Nanobody variants against elongation factor P

The target is elongation factor P from Alphaproteobacteria: MTRALFLLAGLAACAPAQPIKPVPGGEIGVLQQGFYVCELPGDATGPAGIRQDAQDFSVHNGSRYSTSEGRGTYLLTGDFVVMTSGPKKGQQFRQLSNNFLRELNANGKETDLRCVRRVQNNR

The starting nanobody, numbered sequentially rather than by an antibody scheme: QWQLVESGGGLVQAGGSLRLSCTASGFTLSSATTGWYRQTAGNEREWVAFITEAGSIVYADSVKGRFTISRDNAKNTVYLQMNSLKPEDTAVYYCAAFDLKTGRSSWGQGTPVTVSS

Modelled complex:
């Protein structure tokens, strides 16, 4: 009976190593273009954040950003953002939604800083 | 077709050094943002270091001062020099390259690094 031969060949043939595309850091992406307003949490009594104007930045096409101090590049993989050049070089974020970034500290933990893309009704 | 081949992983004692290499074919590394991720067993993947096409370099804080990324354009190769290794550096290290203008990317198959105490 050739069943044992088929079982051995079947193991190799039935689950062949398909071309697996590993994406260790996640898929590359782009942030929504626009102006991101950065804030710390406000008082417990209201929705108002405490503006961190020096943290604000604009996102452009080609994985670029700018601040009042200059321009830089970023890398988005999965939900993780790192600023790879420019005035915010080394700063990290987690993308929580298309418009919402939470800063990460050196240990990869979320800080209190949030940066939210401003949507303008006039365009 | 873009391909990346890593080498240089292995077993090393704490305090030791390794140099990882990542050689590209089918594209020029100097036109891409290139670098390293690592994945520990059961843990999330984390970035290690990147060098942009313009030569800007960023390191994760956990490796800053111990690891050095460099690029040899003539060999189309990026290196990660890992010094003062700790058991916490034990991971599979992945090379990656990203063309941020087109969104094209490539990933290596990974090279395991084990740091024993």
């Amino acid at each position: 009976m050739t069943r044992a031969l088929f079982l051995l060949a079947g193991l190799a043939a039935c689950a062949p190593a398909q071309p697996i595309k590993p994406v260790p850091g996640g898929e590359i992406g782009v942030l929504q273009q626009g102006f991101y307003v950065c804030e710390l949490p406000g008082d417990a009594t209201g929705p108002a954040g405490i503006r961190q104007d020096a943290q604000d930045f604009s996102v452009h096409n080609g994985s670029r950003y700018s601040t009042s101090e200059g321009r830089g590049t970023y890398l988005l993989t999965g939900d993780f953002v790192v600023m790879t050049s420019g005035p915010k070089k080394g700063q990290q974020f987690r993308q929580l939604s298309n418009n919402f970034l939470r800063e990460l500290n050196a240990n990869g933990k979320e800080t209190d800083l949030r940066c939210v893309r401003r949507v303008q009704n006039n365009r | 077709q873009w391909q990346l081949v890593e080498s240089g992983g292995g077993l090393v004692q704490a305090g030791g050094s390794l140099r990882l290499s990542c050689t590209a074919s089918g594209f020029t590394l100097s036109s891409a943002t290139t670098g390293w991720y690592r994945q520990t067993a059961g843990n999330e993947r984390e970035w290690v270091a990147f060098i942009t096409e313009a030569g800007s370099i960023v390191y994760a804080d956990s490796v800053k001062g111990r690891f050095t990324i460099s690029r040899d354009n003539a060999k189309n190769t990026v290196y990660l020099q890992m010094n003062s290794l700790k058991p916490e550096d034990t991971a599979v290290y992945y090379c990656a390259a990203f063309d941020l203008k087109t969104g094209r990317s490539s990933w290596g198959q990974g090279t395991p690094v084990t740091v024993s105490s």

All structures and binding effects described here are computed predictions, not measurements.

Round 1. L100S, in the nanobody's CDR3, sends computed binding far below that of the starting design. L100 rests against target S63, whereas the serine variant cannot be placed reliably on the target. Serine is shorter and polar, so it probably gives up useful nonpolar packing. The starting design remains the current lead.

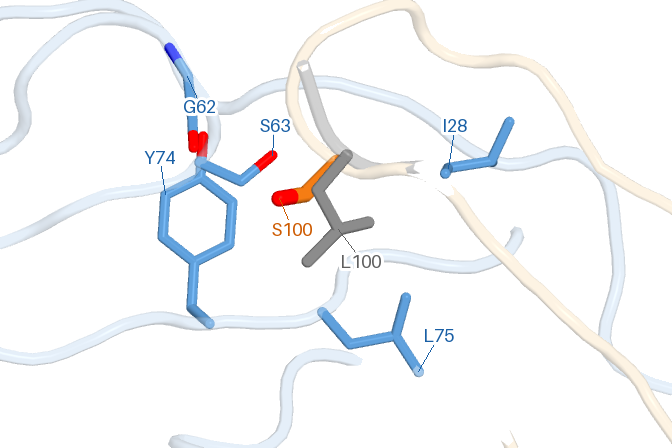
L100S near target I28, S63 and L75, with the old side chain in gray, the new one in orange and target residues in blue. Only one of the repeated predictions is pictured each time, with dashes for its possible hydrogen bonds; the text follows the consensus of the predictions, so the two can differ.

Round 2. L100W also underperforms badly in silico. Tryptophan offers plenty of hydrophobic surface, yet no dependable binding mode emerges. Its rigid double ring may be too large for the space that leucine occupies beside target S63.

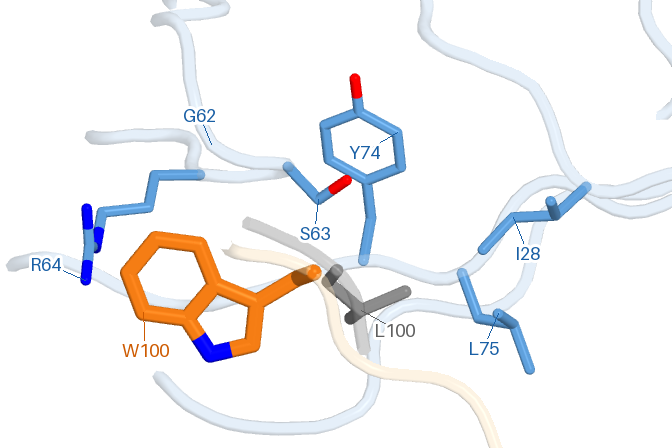
L100W overlaid on the earlier pose, near target I28, S63, R64 and Y74.

Round 3. With T102R/G103L in CDR3, predicted binding is improved, and this variant becomes the current lead. Position 102 has no lasting target contact as either residue. G103 only grazes target I28, while leucine packs against both I28 and V30, a natural match of aliphatic side chains. The nanobody also shifts, so that its F50 gains contact with target V82 and its Y37 loses a hydrogen bond to target T77. Leucine looks the likelier contributor, but this round does not separate the two mutations.

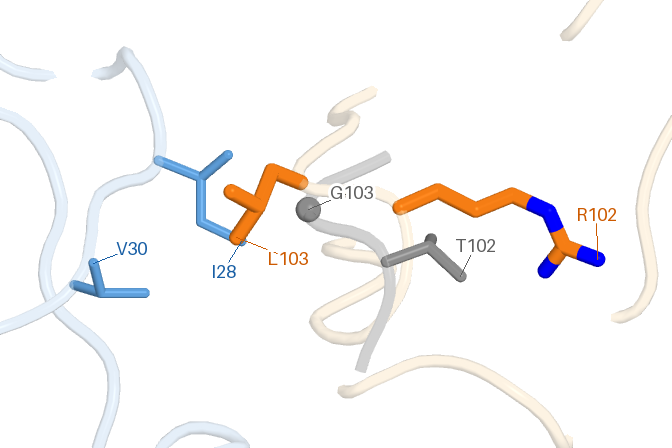
T102R/G103L with target I28 and V30.

Round 4. V58E, in CDR2, is strongly disfavored by the calculation. V58 sits against target T84 and K89, and with glutamate the bound arrangement becomes uncertain. A nearby lysine might seem to invite an acid, but valine probably uses the hydrocarbon stem of K89 and the methyl of T84, a poor setting for a carboxylate.

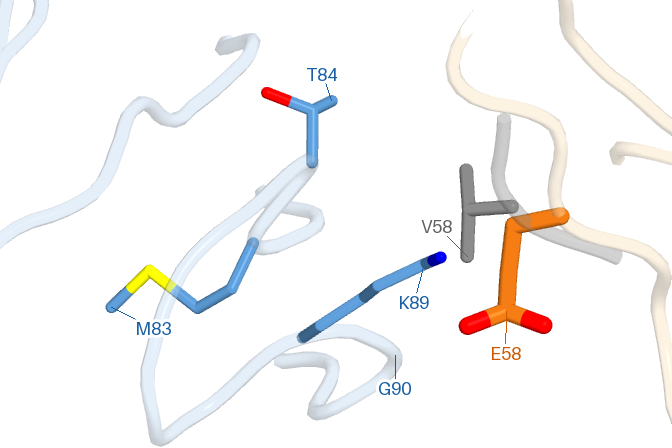
V58E with target M83, T84, K89 and G90.

Round 5. Computed binding drops steeply with the CDR2 pair F50Y/S56I. In the current lead, F50 lies on target L75 and V82, while S56 touches target S85 and hydrogen bonds to the backbone of T84. The variant yields no trustworthy complex. Adding a hydroxyl to a greasy contact and removing one from a polar contact could each do harm.

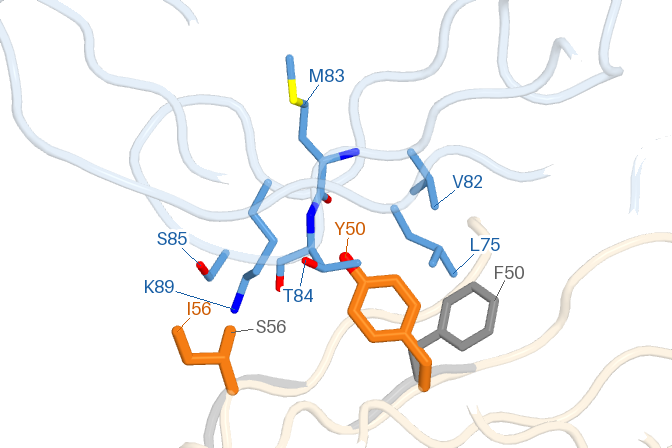
F50Y/S56I overlaid on the earlier pose, near target L75, V82, T84 and S85.

Round 6. S56T/V58G greatly reduces predicted binding and leaves the nanobody's placement unresolved. Threonine keeps a hydroxyl that could in principle reach the backbone of target T84. Glycine removes the side chain that meets target T84 and K89 and makes the chain more flexible, a plausible cost, though neither mutation is tested alone.

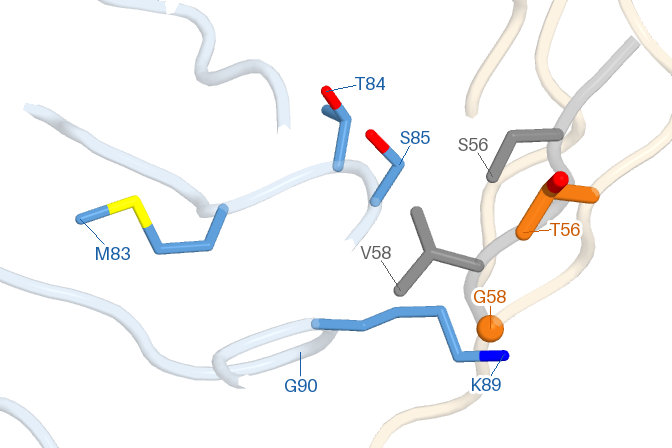
S56T/V58G with target T84, S85 and K89.

Round 7. S56T/V58Q underperforms the current lead by a wide margin in silico, again without a reliable bound structure. Glutamine is longer and more polar than valine and may fit poorly against target T84 and K89. Because S56T appears in both this round and the previous one, it could also contribute to both losses.

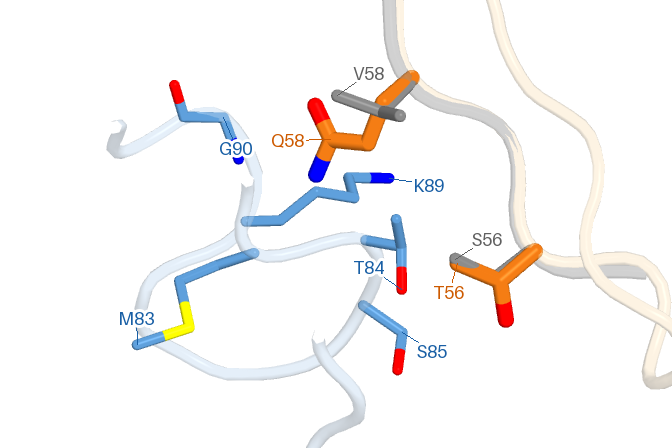
S56T/V58Q overlaid on the earlier pose, near target T84, S85 and K89.

Round 8. F98L/R102T, in CDR3, leaves predicted binding about unchanged. F98 spans target I28, L75 and T77; leucine keeps I28 and L75, and position 102 still has no stable partner. The nanobody shifts, letting its Y37 pack against and hydrogen bond to target T77 and its S56 bond to target K89. Meanwhile its L100 loses target S63 and its L103 loses target I28. These changes may roughly cancel, and the pair is not carried forward.

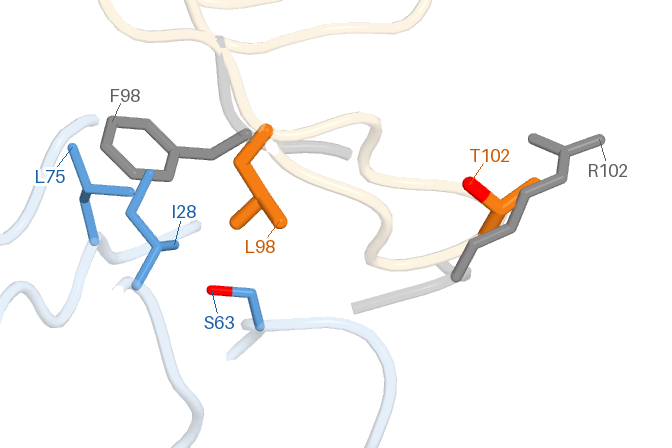
F98L/R102T, with the earlier nanobody overlaid on the new pose, near target I28, S63 and L75.

Round 9. The calculation heavily disfavors F98W. Tryptophan reaches the same target residues as phenylalanine, I28, L75 and T77, and in the shifted complex nanobody Y37 even regains its hydrogen bond to T77. The contacts do not explain this result, although the larger ring may be hard to accommodate.

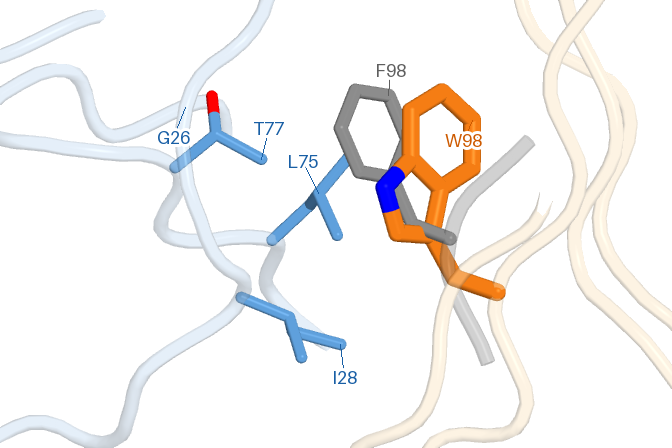
F98W with target G26, I28, L75 and T77.

Round 10. For S56T/F98I, computed binding goes down sharply, and no convincing complex is found. Both new side chains branch next to the backbone. That could disturb either the hydrogen bond from position 56 to target T84 or the fit of position 98 across target I28, L75 and T77.

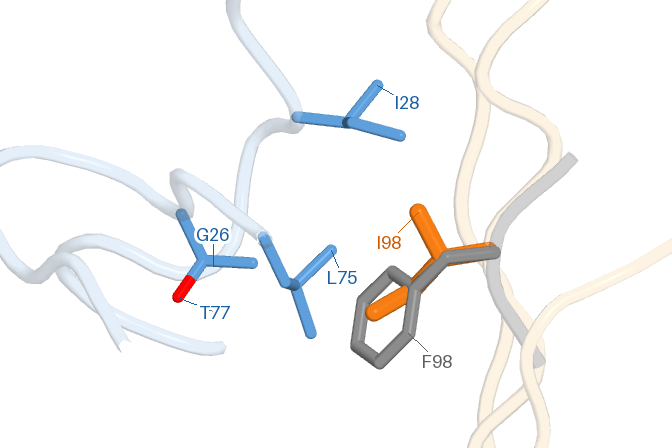
F98I overlaid on the earlier pose, near target I28, L75 and T77.

Round 11. L103K reduces predicted binding. Where leucine nestles against target I28 and V30, lysine only brushes them, presumably because its charged tip prefers water. This single mutation supports the idea that hydrophobic packing at position 103 is useful.

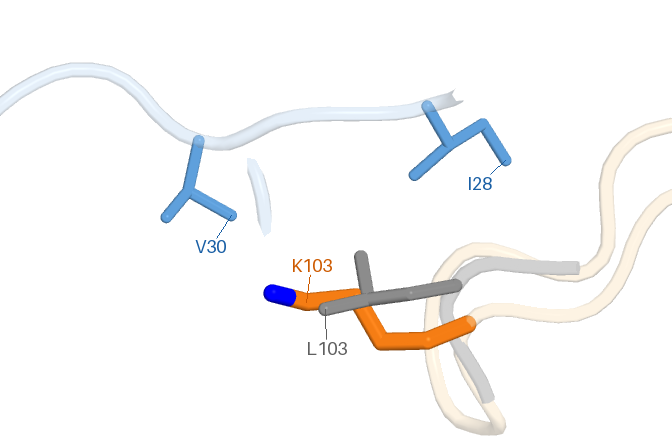
L103K with target I28 and V30.

Round 12. L100N falls far short of the current lead in silico. L100 now contacts target I28 as well as S63, and the asparagine variant has no well-defined docking position. Asparagine is close to leucine in size, so together with the serine and tryptophan results this suggests that both nonpolar character and shape matter here.

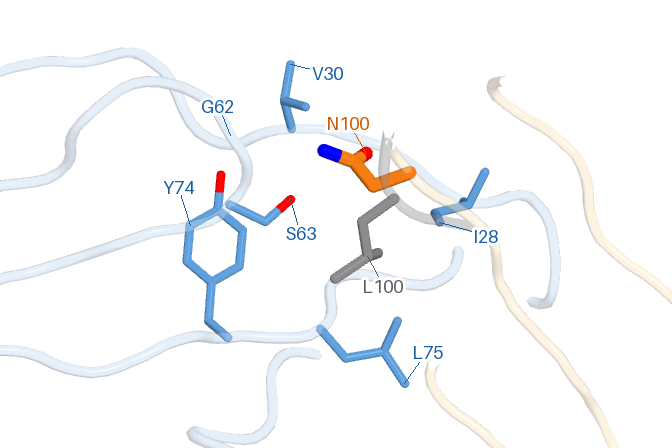
L100N overlaid on the earlier pose, near target I28, V30, S63 and L75.

Round 13. L103Y/S105K, both in CDR3, brings a large fall in computed binding. L103 covers target I28 and V30, while S105 makes only glancing contact with target G26. The variant's geometry is too uncertain to interpret. Tyrosine may be too bulky for the leucine site, or lysine may sit badly beside the target loop.

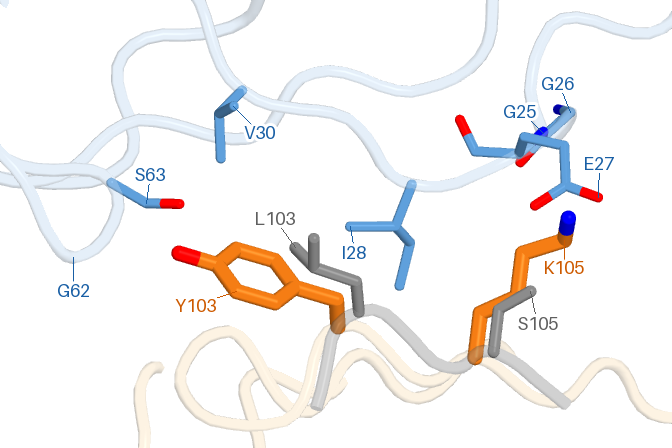
L103Y/S105K with target G26, E27, I28 and V30.

Round 14. Predicted binding is much reduced by S56R/I57V in CDR2, and the nanobody finds no clear orientation. I57 hydrogen bonds to target K89 through its backbone, which valine could also do. Arginine replaces the small serine beside target T84 and S85 and brings positive charge near K89, making it the more obvious suspect, though an unproven one.

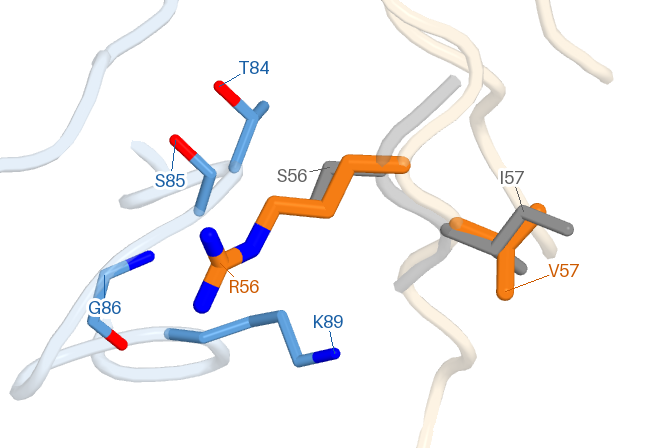
S56R/I57V overlaid on the earlier pose, near target T84, S85 and K89.

Round 15. S56D outperforms the current lead in silico and is carried forward alongside T102R/G103L. The complex shifts, and aspartate stays against target S85 but loses serine's hydrogen bond to the backbone of T84. The contacts alone do not account for the gain. Attraction to nearby target K89 is possible, but no salt bridge is seen.

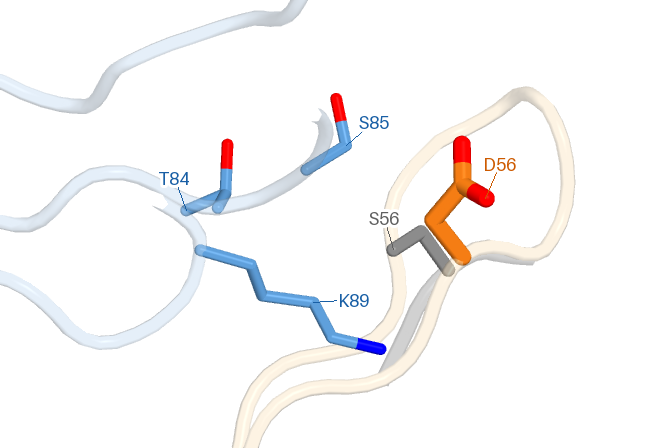
S56D with target T84, S85 and K89.

Round 16. With V58S, computed binding goes far down. Serine still touches target K89 but loses valine's contact with T84. As with glutamate in round 4, the likely reading is that a polar side chain cannot replace valine's compact hydrophobic packing against both residues.

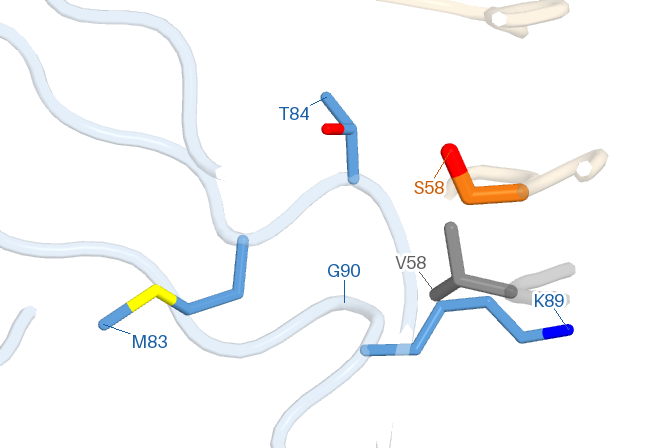
V58S with target M83, T84, K89 and G90.

Round 17. V58Q/F98V is strongly disfavored by the calculation, which gives no credible bound arrangement. The pair puts a polar amide where valine meets target T84 and K89, and a short side chain where phenylalanine covers target I28, L75 and T77. Either or both could be responsible.

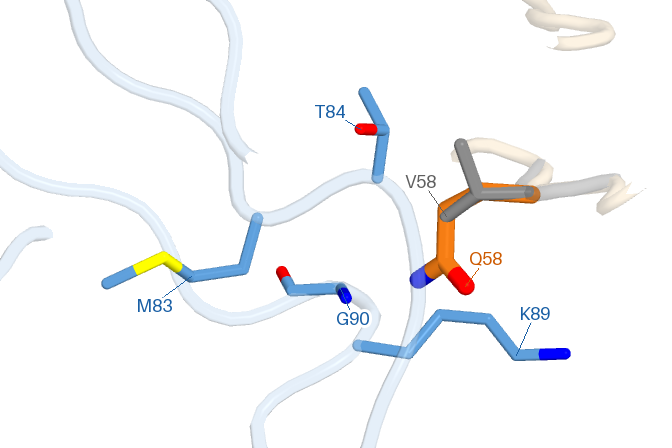
V58Q overlaid on the earlier pose, near target M83, T84, K89 and G90.

The best design overall is the round 15 variant, S56D/T102R/G103L, whose predicted binding is far better than that of the starting nanobody: QWQLVESGGGLVQAGGSLRLSCTASGFTLSSATTGWYRQTAGNEREWVAFITEAGDIVYADSVKGRFTISRDNAKNTVYLQMNSLKPEDTAVYYCAAFDLKRLRSSWGQGTPVTVSS

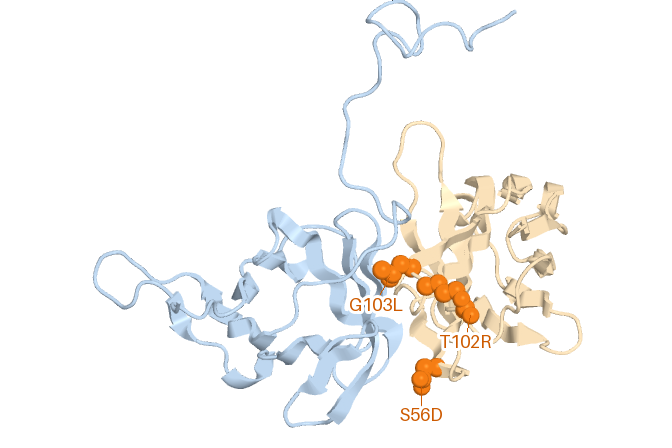
The whole final complex, with the target in pale blue, the nanobody in pale orange and the side chains of D56, R102 and L103 as orange spheres.

The predictions favor a binder that meets this target with closely fitted hydrophobic side chains. In CDR3, that means leucine at 100 against target I28 and S63, leucine at 103 against target I28 and V30, and phenylalanine at 98 across target I28, L75 and T77. Leucine at 98 is tolerated, at least together with R102T, and position 102 makes no persistent contact.

In CDR2, they favor valine at 58 against target T84 and K89, and aspartate over serine at 56 beside target S85. The modelled interface also uses nanobody F50 on target L75 and V82, T52 on target T84, and the I57 backbone bond to target K89. From the framework, W47 meets target F80, V82 and Q92, Y37 and W107 meet target G25, and D61 meets target A106. None of these supporting positions is tested on its own.

The changes to avoid, by these calculations, are polar or charged residues at 58, polar residues at 100, lysine at 103, and tryptophan at 98 or 100. At these nonpolar contacts, fit appears to count for more than extra bulk.